The target, an HPr family protein of the phosphotransferase system from Enterobacterales: MSMNCLIEDFIINNPNGLHARPGAFFVDTLKPFKSEVKICNTHRGEKQVNARSLLSLMVLGIKQGHNVRVFVQGDDAPQALEALRNAIASGLGE

The starting design, an 86-residue minibinder: SEEEKEEKTKEKLLEFFAAMLKMFGLKPTEKRLERLYELVKEKVEDPEEFASQLKEVMKPSPKLLRLVAKEILEMEEVKEILKEDQ

Predicted starting complex, target first:
Amino acid sequence: MSMNCLIEDFIINNPNGLHARPGAFFVDTLKPFKSEVKICNTHRGEKQVNARSLLSLMVLGIKQGHNVRVFVQGDDAPQALEALRNAIASGLGE
Amino acid sequence: SEEEKEEKTKEKLLEFFAAMLKMFGLKPTEKRLERLYELVKEKVEDPEEFASQLKEVMKPSPKLLRLVAKEILEMEEVKEILKEDQ
């Protein structure tokens, strides 16, 4: 009975990676949605963290050019991924 | 040198943690600061980069600093550090 997990990869192009300011933008992008969101930095491994936690994003050490893998589970997962896709494409406020 | 980089990283982290504790009315004792530094070494993939990001958090508005500080203080490991040094 568990919902399917949607998975999407993103390249982080911000010059200083997913640092505190774009990390906050990332977290704010997810606020309207209720889906559970996990993320890992595939460049460093498979450790998944809560994508809604700015501290967790900072701990992952996501640098420019890194591929992150986002796991979204919930009724609004497609909408959450669309919002993330748009936010990342726009540079996460940079 | 690598020793100089580690010392500078530690200074940045201790400065942030002291500011964090003071912001929430907590004493930044040497024991608390050292324990928090050890926690960073345990949890963080790149402590030098993490320290630089914390310095970035300290520059803008108090809102971002308070957000990050609140998340840190809510960690169970941090709560244990604070209890042990009451």

The site combined a hydrophobic patch, HPr L54, L55 and M58, with a polar border that included HPr H19, R21, R44, S53 and K63. Binder helix 3 laid F50 and L54 on the patch, with Q53 and E56 against HPr H19. Helix 4 added V68 and I72 to the packing, while its E71 hydrogen-bonded to HPr S53 and the backbone of HPr L54. In a binder loop, E45 touched HPr R44 and D46 formed a salt bridge with HPr K63. All structures and binding outcomes here were computed predictions, not experimental measurements.

## Design 1: positions 53, 56 and 71

Q53Y+E56H+E71I scored far below the start, which remained the working design. Q53 had rested on HPr H19 and M58, E56 had hydrogen-bonded to that histidine, and E71 had made hydrogen bonds that an isoleucine side chain cannot form. The variant could not be placed reliably on the target, and no single mutation could be blamed.

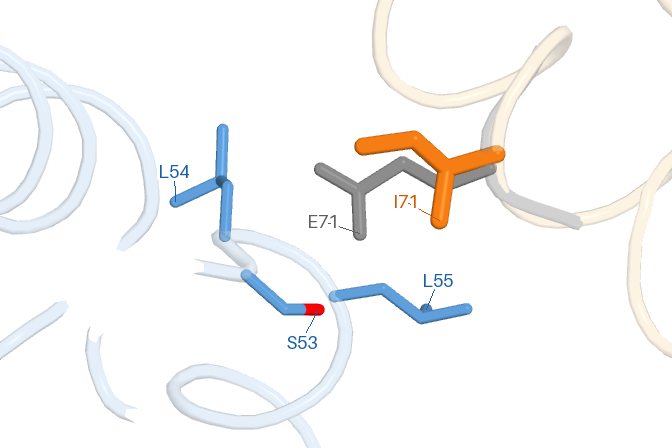
E71I laid onto the earlier pose near HPr S53, L54 and L55, with the old side chain gray, the new one orange and target residues blue. Dashes in these pictures mark polar contacts in a single prediction; the text goes by what most predictions agree on, which may be fewer bonds.

## Design 2: isoleucine and two glutamines

Predicted affinity decreased sharply with Q53I+E56Q+E71Q. Glutamine keeps roughly the shape of glutamate but drops the charge, which may have mattered beside HPr H19, R21 and S53. However, binder position 53 lost its polar group at the same time, and the binding mode was too uncertain to interpret.

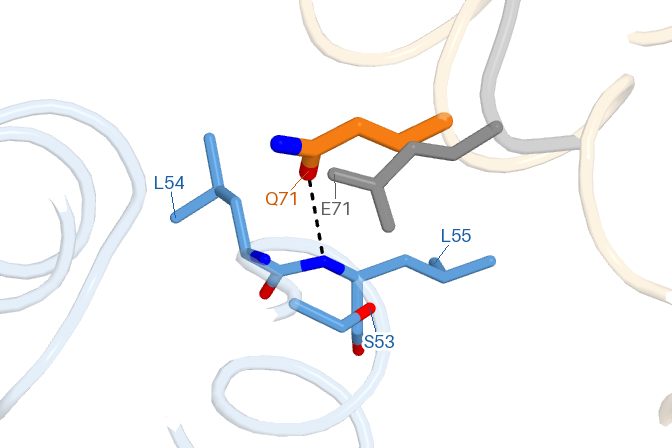
E71Q beside HPr S53, L54 and L55.

## Design 3: positions 50, 68 and 71

The calculation disfavored F50I+V68M+E71L. The mutations removed an aromatic ring from HPr L55 and M58, lengthened the side chain facing HPr L54, and took away the hydrogen-bond partner of HPr S53. Any of these could have contributed, and no dependable model of the complex emerged.

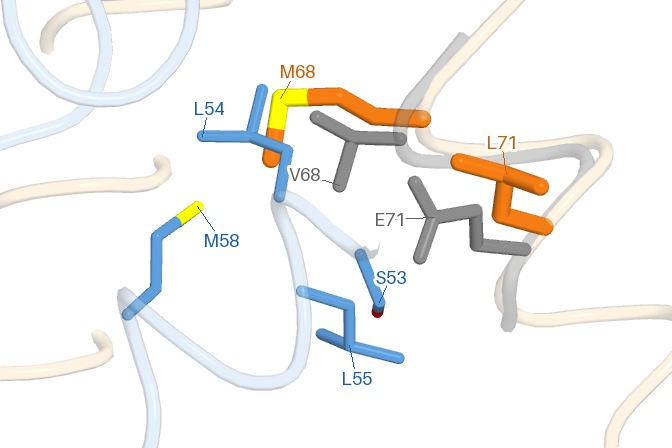
E71L and V68M overlaid on the earlier pose, with HPr S53, L54, L55 and M58.

## Design 4: arginine, asparagine and tyrosine

Q53R+E56N+E71Y was expected to reduce affinity greatly. Adding a positive charge and removing a negative one plausibly suited the neighborhood of HPr H19 and R21 poorly, while tyrosine put a bulky ring where a carboxylate had met HPr S53. These were inferences from the old contacts, since the new ones were unresolved.

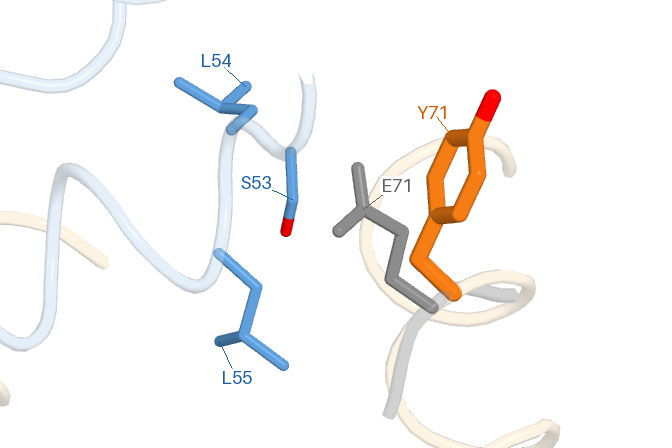
E71Y superimposed on the earlier pose next to HPr S53, L54 and L55.

## Design 5: position 43

K43R left predicted affinity about unchanged and was not kept. This helix 2 lysine only grazed HPr K47 and V59, and arginine only grazed the valine. Exchanging one long, positive side chain for another at the rim apparently mattered little.

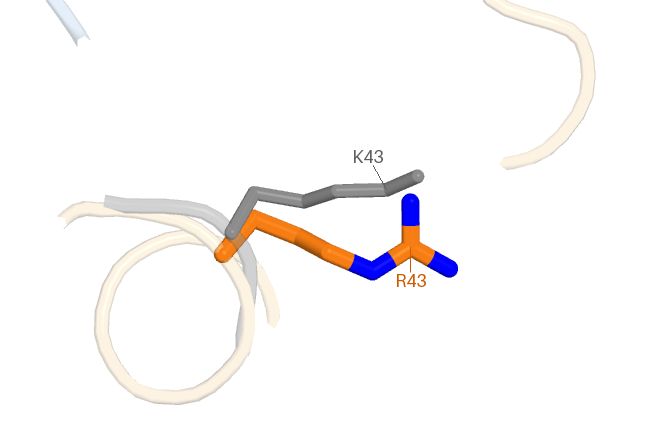
K43R, with no target residue close enough to be drawn.

## Design 6: isoleucine at 71

On its own, E71I scored far below the working design. Glutamate had packed against HPr S53 and L55 while hydrogen-bonding to the serine and the HPr L54 backbone. With isoleucine, the binder had no well-defined placement. Despite the surrounding leucines, this spot seemed to need a hydrogen-bond acceptor.

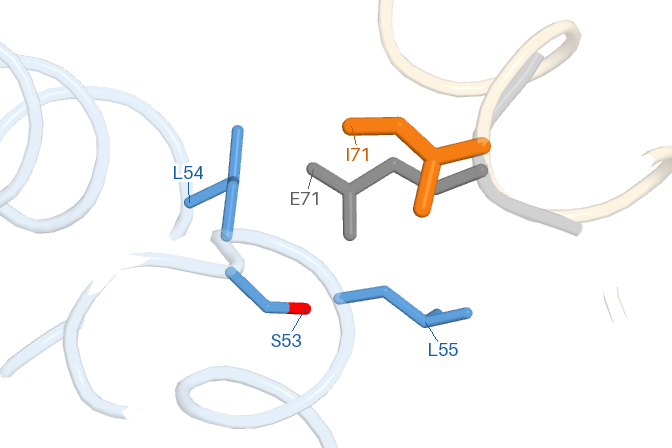
E71I set onto the earlier pose beside HPr S53, L54 and L55.

## Design 7: leucine at 71

E71L was strongly disfavored by the calculation. Leucine branches differently from isoleucine and generally suits helices better, yet it too gave no reliable complex. That pointed to the lost polar contacts around HPr S53 as the likely shared cause. The contacts did not explain why design 3, which included E71L, fell less far.

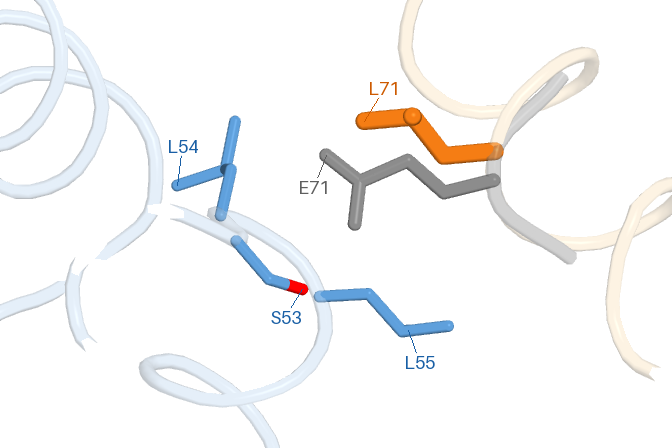
E71L mapped onto the earlier pose, with HPr S53, L54 and L55.

## Design 8: positions 50, 67 and 71

With F50D+L67F+E71F, predicted affinity decreased steeply. A charge replaced the ring that had covered HPr L55 and M58, and a ring replaced the charge at HPr S53, probably mismatching both surfaces. Binder L67 had only brushed HPr L54. Where the new side chains would sit remained uncertain.

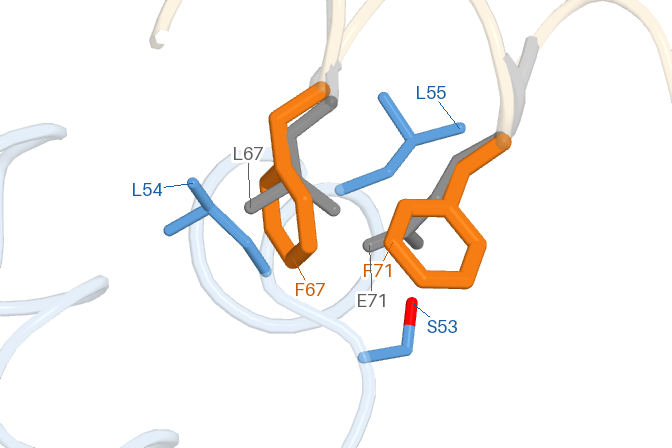
E71F and L67F laid over the earlier pose near HPr S53, L54 and L55.

## Design 9: position 65

L65M was expected to enhance affinity and was carried into the working design. Neither leucine nor methionine at this helix 4 position touched HPr consistently, so the contacts did not explain the gain. The more flexible methionine may have adjusted packing within the binder.

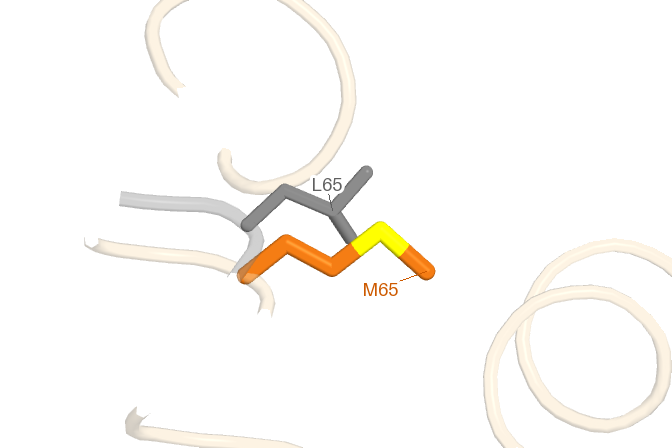
L65M, with no HPr residue near enough to appear.

## Design 10: positions 64, 71 and 72

L64Y+E71D+I72L scored below the new working design. Aspartate kept the hydrogen bond to HPr S53 but no longer packed against it. Binder position 64 traded HPr L54 for A24, while L72 stayed on HPr L55. Elsewhere, binder V68 gained contact with that leucine and D46 lost its salt bridge to HPr K63. A shorter acid could thus reach the serine in the model, though its own cost was not isolated.

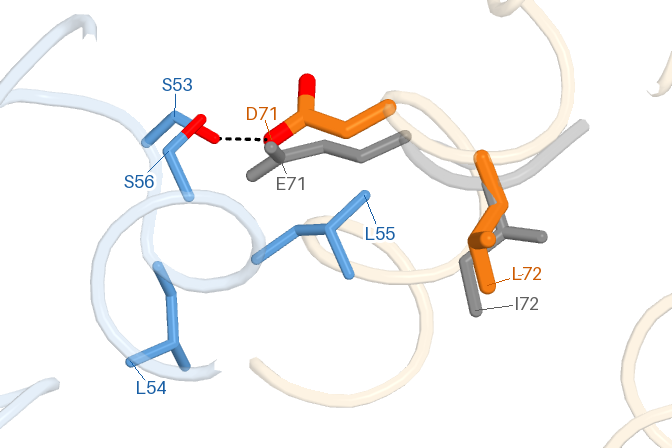
E71D and I72L with HPr S53, L54, L55 and S56.

## Design 11: aspartate at 45

E45D scored about level with the working design and was not adopted. Shortening this loop side chain removed its steady contact with HPr R44, which suggested that the contact contributed little.

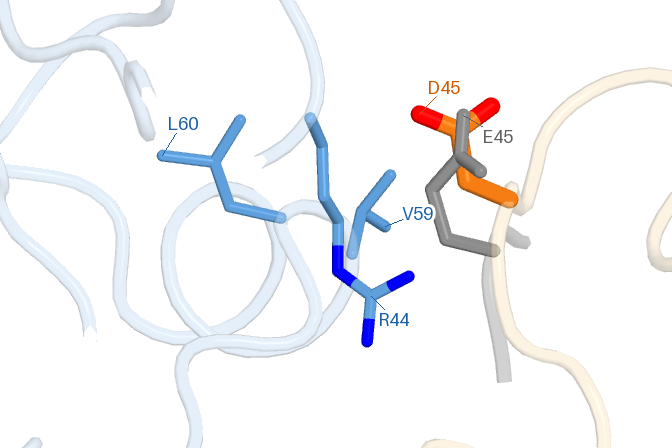
E45D near HPr R44, V59 and L60.

## Design 12: positions 43, 46 and 53

With K43L+D46W+Q53V, predicted affinity decreased. Tryptophan could not replace the salt bridge from D46 to HPr K63, and valine had less reach than the glutamine that had spanned HPr H19 and M58. Binder K43 had been marginal. Without a trustworthy arrangement of the two chains, these remained possible explanations only.

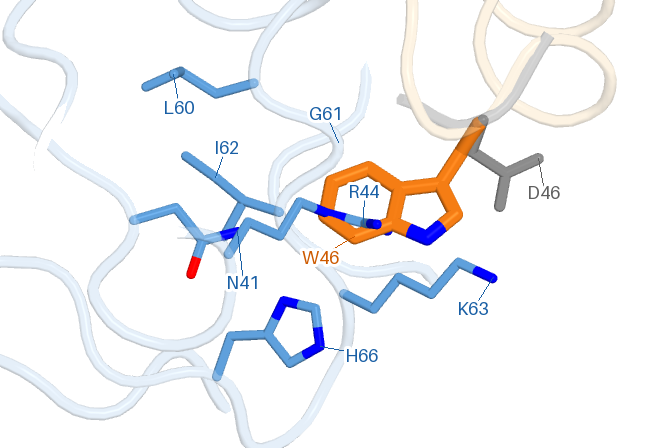
D46W placed on the earlier pose among HPr residues including R44, G61 and K63.

## Design 13: glutamine at 45

E45Q made essentially no difference to the calculation, so the glutamate stayed. Glutamine hydrogen-bonded to HPr R44 where glutamate had packed against it. Together with E45D, this suggested that neither charge nor exact length was critical here.

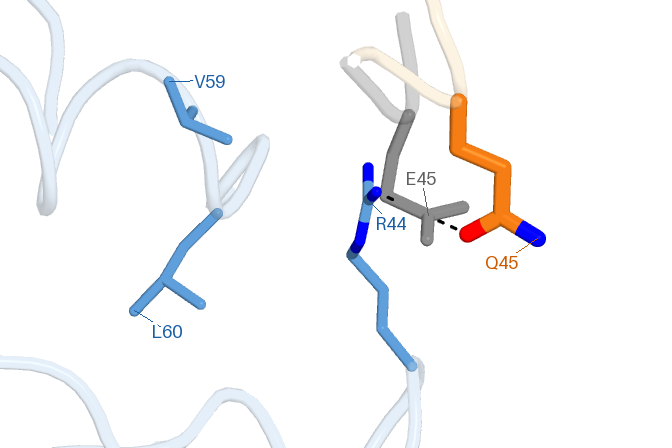
E45Q alongside HPr R44, V59 and L60.

## Design 14: positions 43, 54 and 71

K43M+L54F+E71L was expected to reduce affinity substantially. Binder L54 had leaned on HPr M58, and K43 had skimmed HPr V59, but the variant had no clear docking position. E71L alone had already caused a large drop, so little could be learned about the other two mutations.

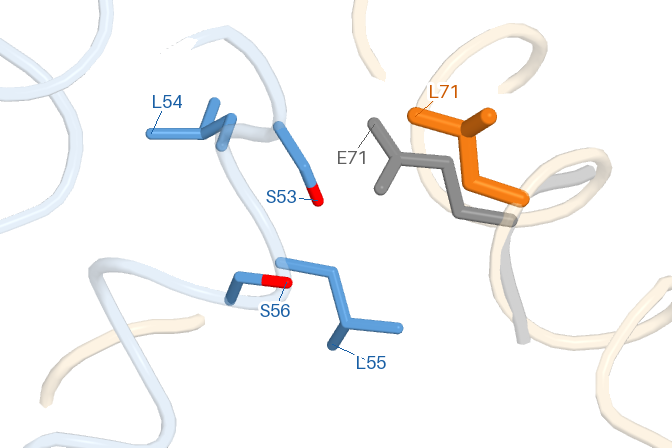
E71L overlaid on the earlier pose with HPr S53, L54, L55 and S56.

## Design 15: positions 64, 68 and 75

L64V+V68I+M75Q was disfavored by the calculation. The larger I68 reached HPr M58 as well as HPr L54, but the smaller V64 gave up firm packing on that leucine for glancing contact with it and HPr A24. Binder position 75 remained at the fringe of HPr L55. The lost packing may have outweighed the added contact, although the mutations were not tested separately.

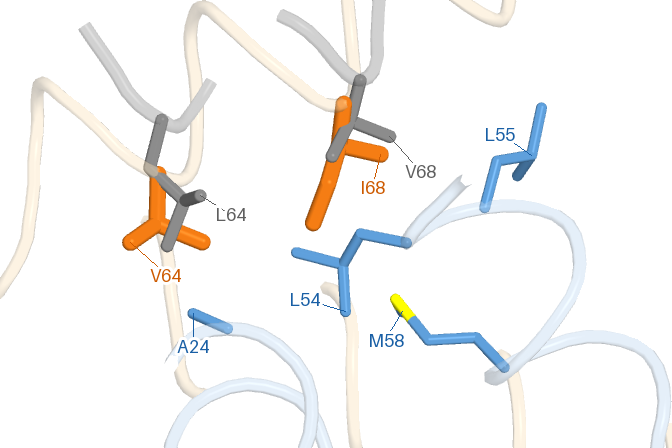
V68I and L64V with HPr A24, L54, L55 and M58.

## Design 16: positions 53, 64 and 71

Q53D+L64K+E71K scored far below the working design. It put charges at positions that had packed against HPr M58 and L54, and replaced the acceptor facing HPr S53 with a positively charged donor. Each was a plausible liability, but the modelled complex was too uncertain to tell them apart.

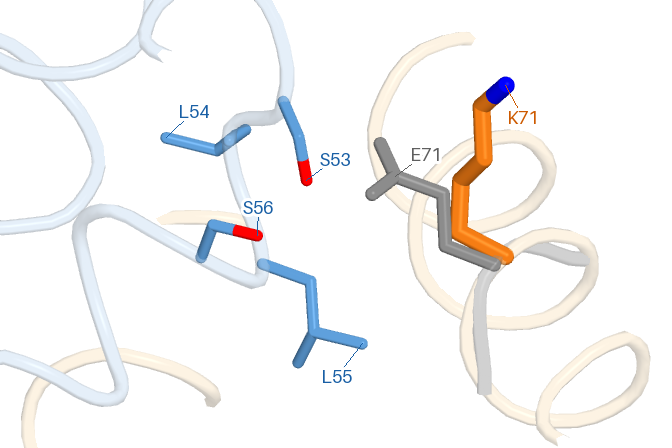
E71K superimposed on the earlier pose near HPr S53, L54, L55 and S56.

## Design 17: positions 49, 67 and 80

With E49D+L67I+E80K, predicted affinity increased, and all three joined L65M in the working design. E49 had only brushed HPr N16, whereas D49 lay against HPr K63, a suitable neighbor for an acid. I67 made light contact with HPr L54, and binder position 80 still had no steady partner. Binder Q53 also gained a hydrogen bond to the HPr M58 backbone. D49 offered a plausible explanation but was not tested alone.

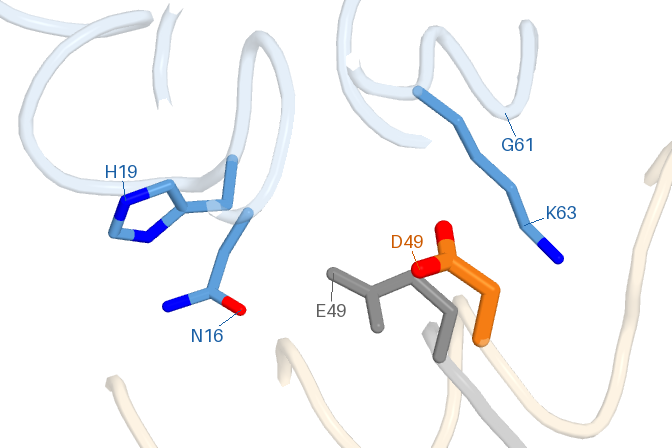
E49D with HPr N16, H19, G61 and K63.

## Design 18: positions 41, 57 and 58

K41E+V57E+M58V scored far above the working design and replaced it. V57 had scarcely reached HPr A20, whereas E57 packed against HPr H19 and A20, hydrogen-bonded to the histidine and the HPr R21 backbone, and formed a salt bridge with that arginine. Binder V58 met HPr M58, which its predecessor had not steadily done, and position 41 stayed out of contact.

Elsewhere, I67 settled against HPr L54, while Q53 lost its bond to the HPr M58 backbone and E56 lost its bond to HPr H19. The E57 network seemed the likeliest source of the gain, but the result belonged to the three mutations together.

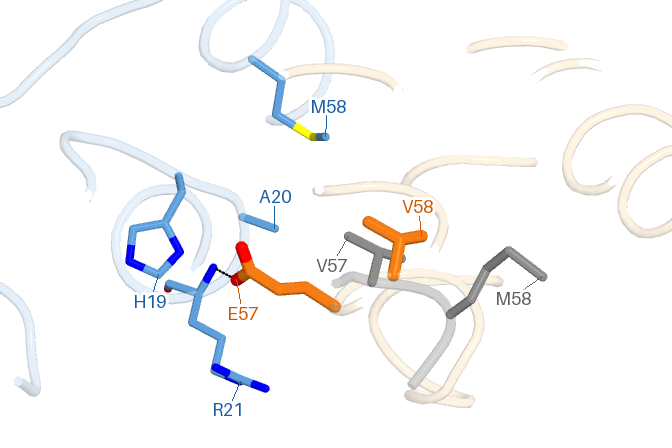
Binder V57E and M58V with HPr H19, A20, R21 and M58.

## The resulting design and the target's preferences

The best design overall carried K41E+E49D+V57E+M58V+L65M+L67I+E80K and scored far above the start: SEEEKEEKTKEKLLEFFAAMLKMFGLKPTEKRLERLYELVEEKVEDPEDFASQLKEEVKPSPKLMRIVAKEILEMEEVKKILKEDQ

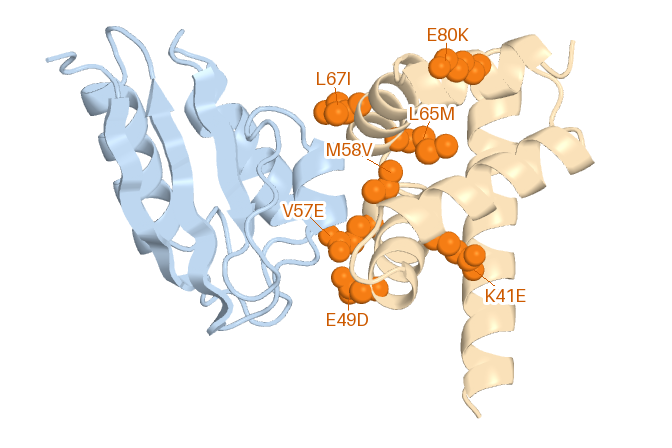
The whole final complex, with HPr pale blue, the binder pale orange and side chains that differ from the start as orange spheres.

The predictions favored a hydrophobic center flanked by acidic side chains. The firmest evidence concerned binder E71, which in the confidently modelled final complex hydrogen-bonded to HPr S53 and the backbone of HPr L54 and L55. Binder E57 played a similar part at HPr H19 and R21, although it was never isolated. In the center, nonpolar binder residues F50, L54, V58, I67, V68 and I72 covered HPr L54, L55 and M58. Binder Q53 linked the polar and nonpolar surfaces, packing against HPr H19 and M58 and bonding to the HPr A20 backbone.

At the rim, the favored design matched charges: binder D46 and D49 formed salt bridges with HPr K63, and binder K63 paired with HPr D28. Conservative mutations at binder positions 43 and 45 made little predicted difference.

The clearest thing to avoid was a hydrophobic residue at binder position 71, and every design that replaced this glutamate scored lower. Combinations that altered binder F50, Q53 or L64 were also disfavored, though always alongside other mutations. Overall, the predictions favored keeping the target's leucine and methionine patch covered while offering carboxylates to the backbone and basic side chains around it.